Engineer: The target is the SAV-6107-like HEPN domain-containing protein from Streptomyces.

Target sequence: MPEASPTSTDMGRDVDLALALAQGRPTGPAADEVRKRLRSHIWLLVDPAEEYAKDLADSRARDIATATVDHARGLLRDQGGDPAAMLRLLGKAVYHLMRYASQVQRHGQQQ

Starting minibinder: MSEEAMLELAKEYASEAAEEAAERKANGEKISRESVRLVRRLAQEIIEAAEESNRPLSDSERRAIERFVRAVR

The two are predicted to dock like this:
């Protein structure tokens, strides 16, 4: 368990990097490493994001958010697919989960 | 975050997930039943939310979902 867990800035940087790599160089060691880091970020975010989703009062919002979290959690077990598409999807998953997790009042001061 | 902002974010994620799943099917690649089920559920929720809120899906979001639905028939 590393003491230097990624910050929201670190995760955001990786999201941006994923989109750039998807456009320019979606395969190779750099892209493989970014996909790996994004899955690690998802792993850290899914439980707090799920907590937020399950506490939503509106049933439609709750259903959508929980389905989003469930799908993103599934990406942890999924290694296939088009390399560029997967970079984009993993990046978007991290971005969305960060938004959900920040509502539980963890780190993530910004604007 | 407002519920409206959450819906817009969910539309974006759902369309990307639908597009990725449709692309796998088009390429003959393996995709789990669980993943297909989750994308189908996301698509249903988004379509219903758009109708209830009178905030329609974008053309690209609609196309991604339609492509997915055809691909997984």
């Amino acid at each position: 368990m590393p003491e230097a867990s990624p910050t929201s800035t670190d995760m955001g940087r990786d999201v941006d990097l994923a989109l750039a790599l998807a456009q320019g160089r979606p395969t190779g060691p750099a892209a493989d490493e970014v996909r790996k880091r994004l899955r690690s970020h998802i792993w850290l975010l899914v439980d707090p994001a799920e907590e937020y989703a399950k506490d939503l009062a509106d049933s439609r919002a709750r259903d959508i958010a929980t389905a989003t979290v469930d799908h993103a959690r599934g990406l942890l077990r999924d290694q296939g697919g088009d390399p560029a598409a997967m970079l984009r999807l993993l990046g978007k998953a991290v971005y969305h989960l960060m938004r959900y997790a920040s509502q539980v009042q963890r780190h993530g001061q910004q604007q | 975050m407002s519920e409206e902002a959450m819906l817009e974010l969910a539309k974006e994620y759902a369309s990307e997930a639908a597009e990725e799943a449709a692309e796998r099917k088009a390429n003959g690649e393996k995709i789990s039943r669980e993943s297909v089920r989750l994308v189908r559920r996301l698509a249903q929720e988004i379509i219903e939310a758009a109708e209830e809120s009178n905030r329609p899906l974008s053309d690209s979001e609609r196309r991604a979902i339609e492509r997915f639905v055809r691909a997984v028939r």

Analyst: Every structure here, like every gain, loss or tie, is computed rather than measured.

Engineer: What does p.Ala17Met + p.Leu38Val do to the binder?

Analyst: It scores far below the starting design, which remains the reference. Position 17, in helix 1, still meets target His71, and position 38, in helix 2, still meets target Asp70 and His71. Changing side-chain sizes around that histidine may spoil the fit, but neither mutation is isolated.

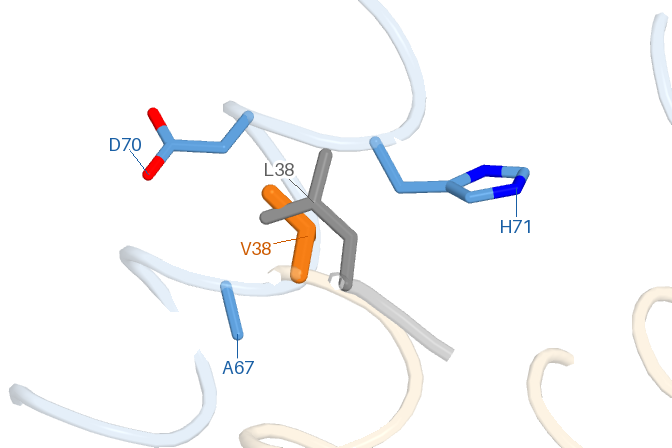
Binder p.Leu38Val, old side chain gray and new orange, with target Ala67, Asp70 and His71 in blue. Dashes in these pictures mark polar contacts in a single prediction; the text goes by what most predictions agree on, which may be fewer bonds.

Engineer: And p.Arg24Tyr + p.Leu42Tyr?

Analyst: The modelled interface deteriorates sharply. Binder Arg24 normally forms a salt bridge with target Asp78, while Leu42 rests against target Ala67, Thr68 and His71. The mutant cannot be placed reliably, so the tyrosines' contacts are unknown.

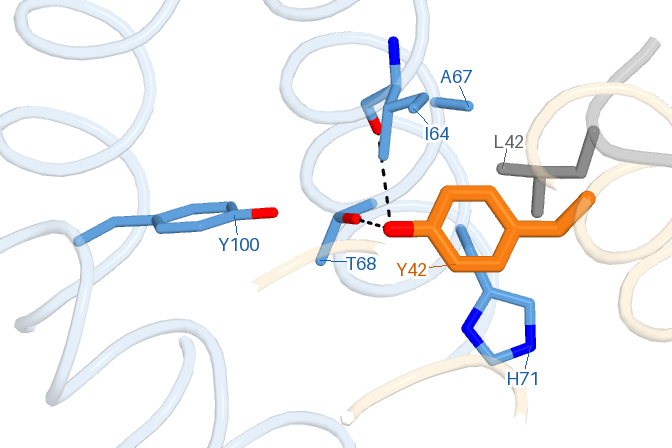
Binder p.Leu42Tyr with target Ala67, Thr68 and His71.

Engineer: What about p.Met1Ile, at the N-terminus?

Analyst: It scores level with the reference and is not kept. The side chain trades target Arg99 and Tyr100 for Tyr52 and Gln103, while the backbone hydrogen bond to Gln103 persists.

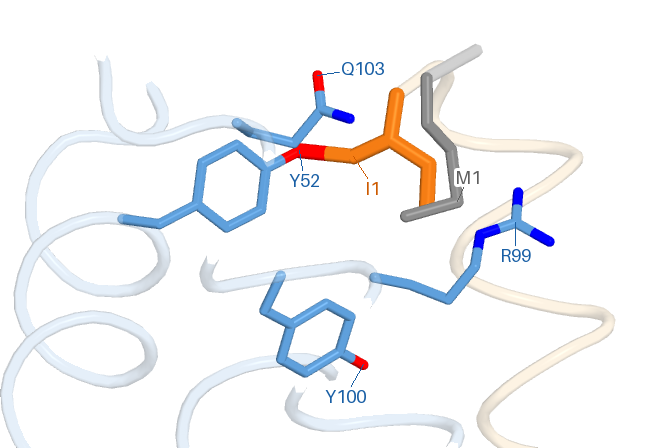
Binder p.Met1Ile with target Tyr52, Arg99, Tyr100 and Gln103.

Engineer: How does p.Leu9Met fare in helix 1?

Analyst: It is predicted to strengthen binding and becomes the reference. Like leucine, methionine lies against target His96 and Arg99, with a backbone hydrogen bond to His96. No new contact explains the gain, though an unbranched, flexible chain may settle there more easily.

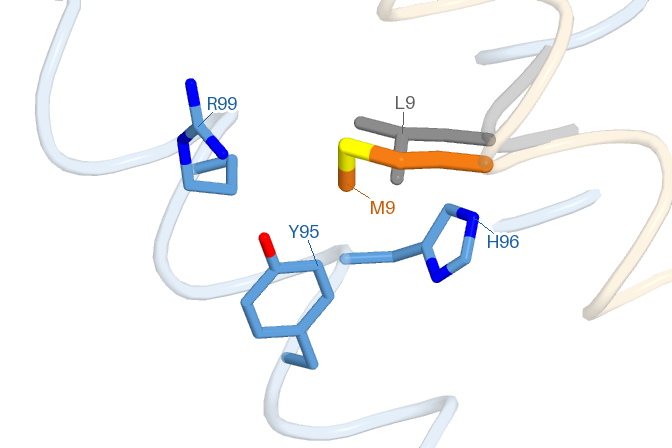
Binder p.Leu9Met with target Tyr95, His96 and Arg99.

Engineer: The next step is p.Glu16Leu + p.Arg24Gly. What happens?

Analyst: It scores far below the reference. Leu16 stays against target Leu89 and Lys92 but cannot keep glutamate's salt bridge to target Arg88. Gly24 gives up the bridge to target Asp78 and contact with the loop at Gly80 and Gly81. Glycine may also loosen helix 1.

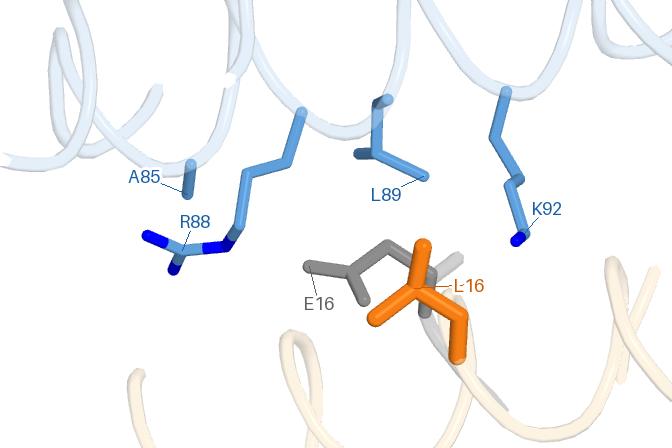
Binder p.Glu16Leu with target Arg88, Leu89 and Lys92.

Engineer: And p.Glu16Leu + p.Ile46Val?

Analyst: The modelled interface improves, and both mutations join Met9 in the reference. Leu16 retains contact only with target Lys92. The smaller Val46, in helix 2, just grazes target Ile64, which binder Ala10 now reaches, so the helices may seat differently. Neither mutation earns the credit alone, but this result makes losing Arg24 the likelier problem in the previous step.

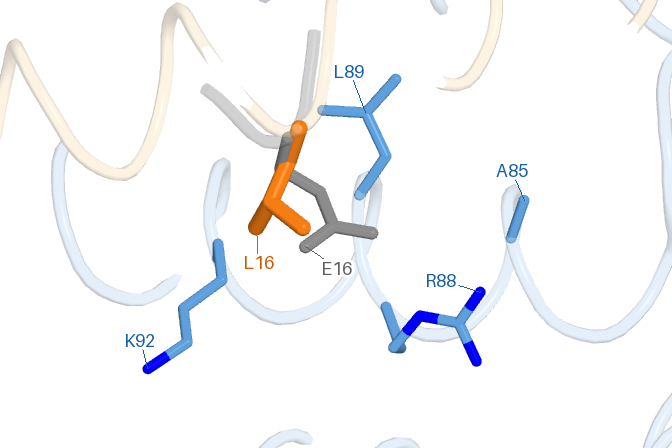
Binder p.Glu16Leu with target Ala85, Arg88, Leu89 and Lys92.

Engineer: What comes of p.Ala10Asn?

Analyst: It is predicted to weaken binding greatly. Asparagine keeps alanine's contact with target Ile64 and even adds hydrogen bonds to target Thr68 and Tyr100. Burying a larger, polar group may cost more than those bonds repay, and altered contacts elsewhere suggest that the binder shifts.

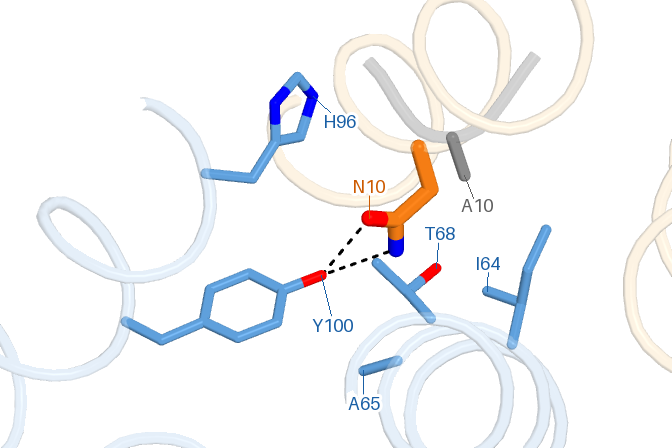
Binder p.Ala10Asn with target Ile64, Thr68 and Tyr100.

Engineer: How about p.Arg41Pro, in helix 2?

Analyst: That scores below the reference. Arginine only brushes target Ala67, and proline makes no lasting contact. With so little lost directly, the likely cause is proline distorting the helix, since it lacks a backbone amide hydrogen.

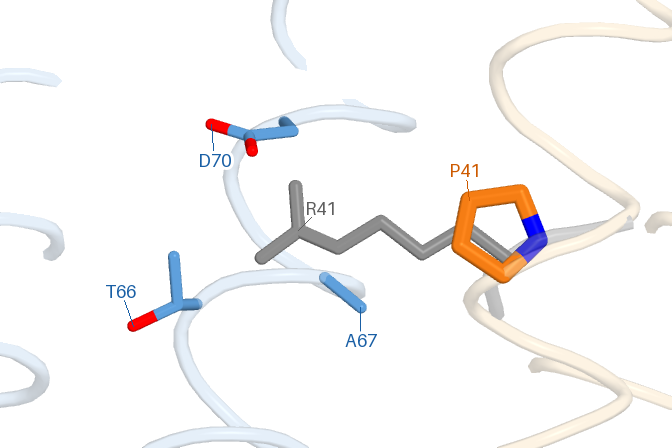
Binder p.Arg41Pro with target Thr66, Ala67 and Asp70.

Engineer: What does p.Leu7Phe + p.Tyr13Trp give?

Analyst: The modelled interface deteriorates badly. Phe7 makes less contact with target Ile64 than leucine does. Trp13 occupies tyrosine's site among target Thr68, His71, Lys92, Ala93 and His96, but loses contact with Leu89 and the hydrogen bond to His71. Either larger side chain could be a poor fit.

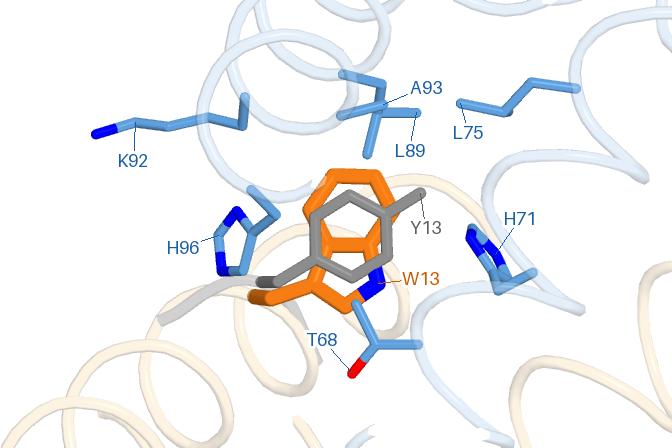
Binder p.Tyr13Trp with target Thr68, His71, Leu89, Lys92 and His96.

Engineer: And p.Glu20Asn, further along helix 1?

Analyst: Predicted binding is essentially unchanged, so Glu20 stays. Asparagine holds on to target Leu89 but lets go of Ala85 and Met86. Binder Glu45 and Glu48 regain salt bridges to target Arg60, which may compensate.

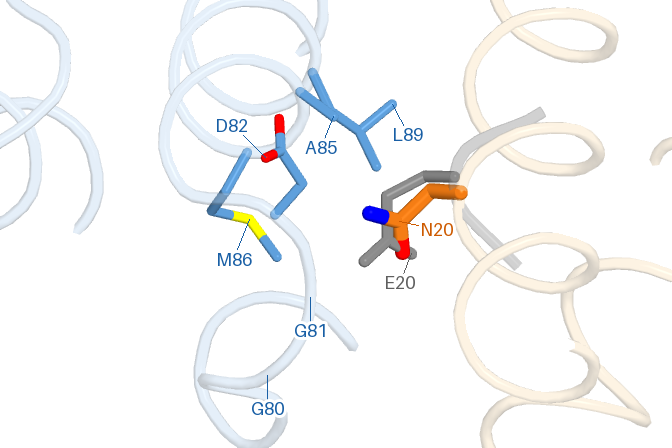
Binder p.Glu20Asn with target Ala85, Met86 and Leu89.

Engineer: Where does p.Glu23Asp + p.Arg41Gln land?

Analyst: About even with the reference, and neither is retained. Shortening binder residue 23 removes a close approach to the similarly negative target Asp82, without evident benefit. Gln41 skims target Ala67 just as arginine does, which supports blaming proline itself earlier.

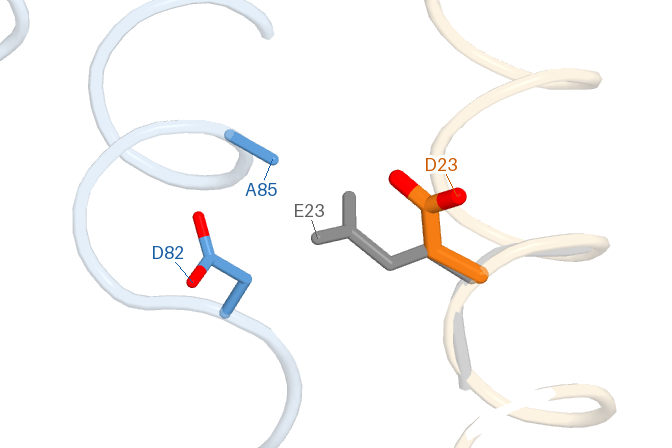
Binder p.Glu23Asp with target Asp82 and Ala85.

Engineer: What about p.Arg41Glu + p.Leu42Tyr?

Analyst: This step scores far below the reference. Glu41 has no stable partner, and Tyr42 abandons leucine's seat on target Ala67, Thr68 and His71 for a glancing contact with Ile64. Both designs containing Tyr42 fare badly, suggesting that the ring does not fit, although it never appears alone.

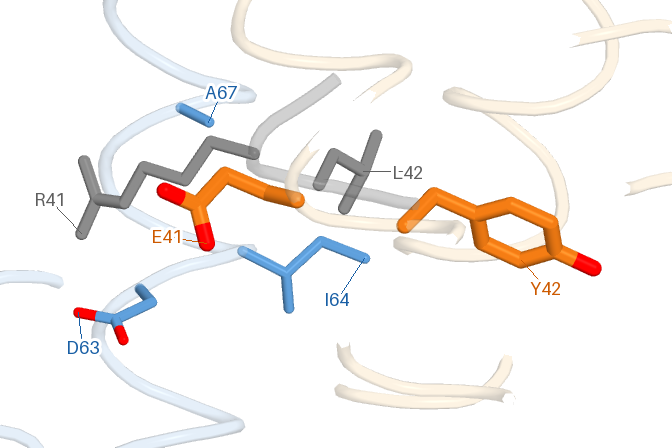
Binder p.Arg41Glu + p.Leu42Tyr, the old binder overlaid on the new pose, with target Asp63, Ile64 and Ala67.

Engineer: And p.Tyr13Leu + p.Arg41Gln?

Analyst: It roughly ties with the reference, which stands. Of tyrosine's broad site, Leu13 reaches only target His96, and the hydrogen bond to target His71 disappears. Gln41 remains marginal beside target Ala67. The contacts do not explain this tolerance, but it argues against blaming the tryptophan result simply on that missing bond.

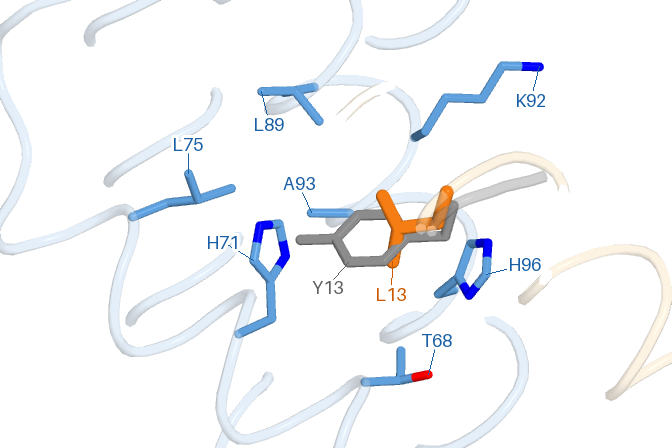
Binder p.Tyr13Leu with target Thr68, His71, Lys92 and His96.

Engineer: How does p.Glu3Phe do, at the start of helix 1?

Analyst: It is predicted to weaken binding. Phenylalanine replaces an acid close to target Asp58 and lies against target Arg60, Ala61 and Ile64, which looks attractive locally. However, binder Ala10 loses target Ile64 and binder Arg24 loses target Gly80, so the ring may displace the helix.

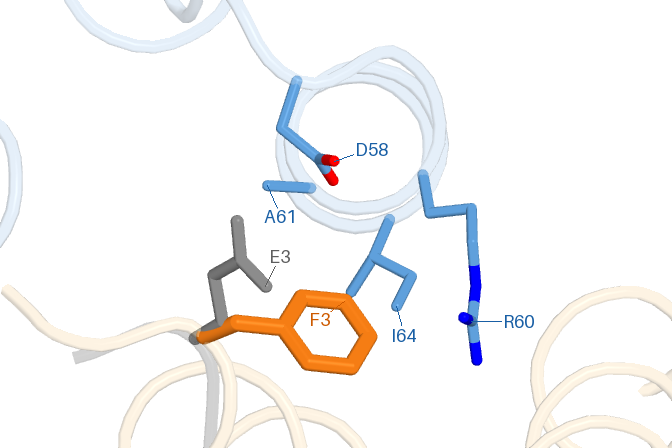
Binder p.Glu3Phe with target Asp58, Arg60, Ala61 and Ile64.

Engineer: What follows from p.Glu45Asp, in helix 2?

Analyst: The modelled interface is no better or worse, and Glu45 stays. The shorter acid draws back from target Asp63 and Ile64, perhaps trading some packing for less charge repulsion.

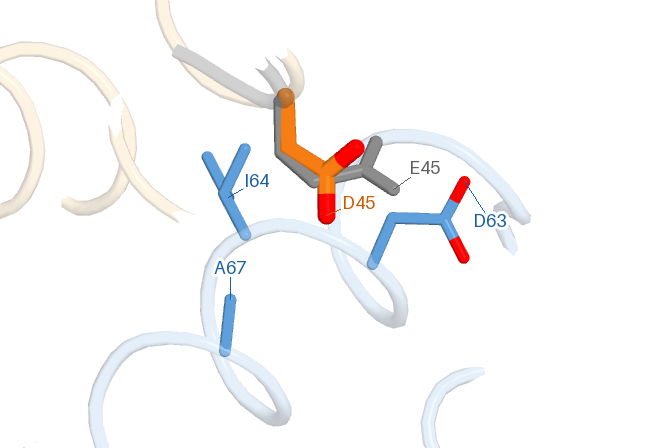
Binder p.Glu45Asp with target Asp63, Ile64 and Ala67.

Engineer: And p.Glu29Gln, in the loop after helix 1?

Analyst: It scores much like the reference and is not adopted. Glutamate hardly reaches target Gly81 and Asp82, and glutamine only grazes Gly81, so charge seems to matter little at this edge.

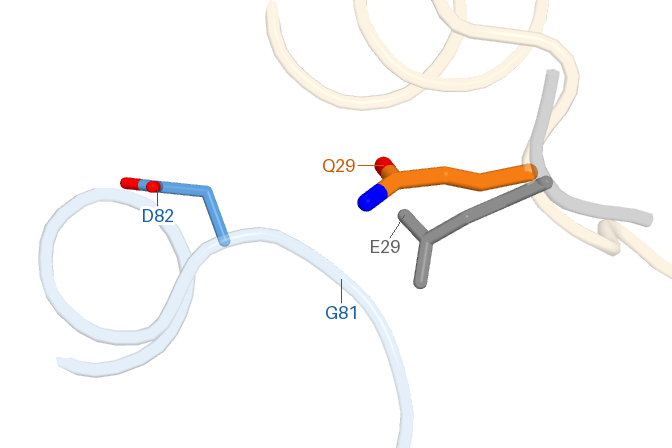
Binder p.Glu29Gln with target Gly81 and Asp82.

Engineer: Which design comes out best overall?

Analyst: The one carrying p.Leu9Met + p.Glu16Leu + p.Ile46Val. It scores far above the start, and its interface is predicted with confidence.

Final sequence: MSEEAMLEMAKEYASLAAEEAAERKANGEKISRESVRLVRRLAQEVIEAAEESNRPLSDSERRAIERFVRAVR

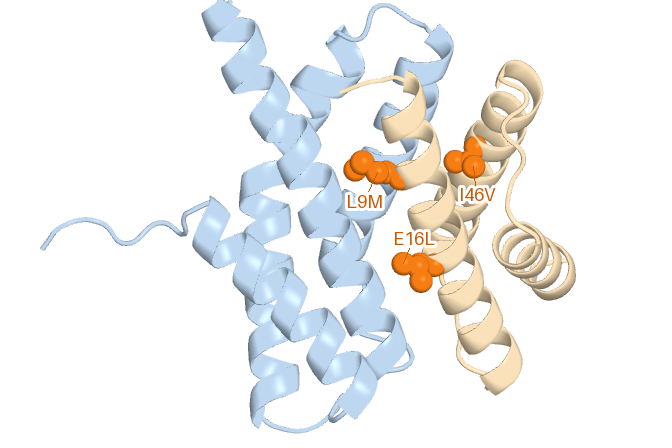
The final complex, target pale blue and binder pale orange, with the side chains changed by p.Leu9Met + p.Glu16Leu + p.Ile46Val as orange spheres.

Engineer: What does this target want from a binder?

Analyst: The predictions favor modestly sized nonpolar side chains against the target's helices: Met9 at target His96 and Arg99, a small Ala10 at target Ile64, and Leu16 at target Lys92 combined with Val46. They also appear to favor Ala17, Leu38 and Leu42 around target His71, and a positive Arg24 reaching target Asp78, though that evidence comes from paired mutations. Binder Tyr13 makes broad contact, yet leucine there is tolerated alongside Gln41.

Binder positions 1, 20, 23, 29 and 45 accept the conservative changes tried. The predictions disfavor proline within helix 2, asparagine at 10, and the designs with glycine at 24 or larger aromatic rings in the interface. Extra hydrogen bonds or contacts do not by themselves bring stronger predicted binding, so each is best judged by how the rest of the binder sits.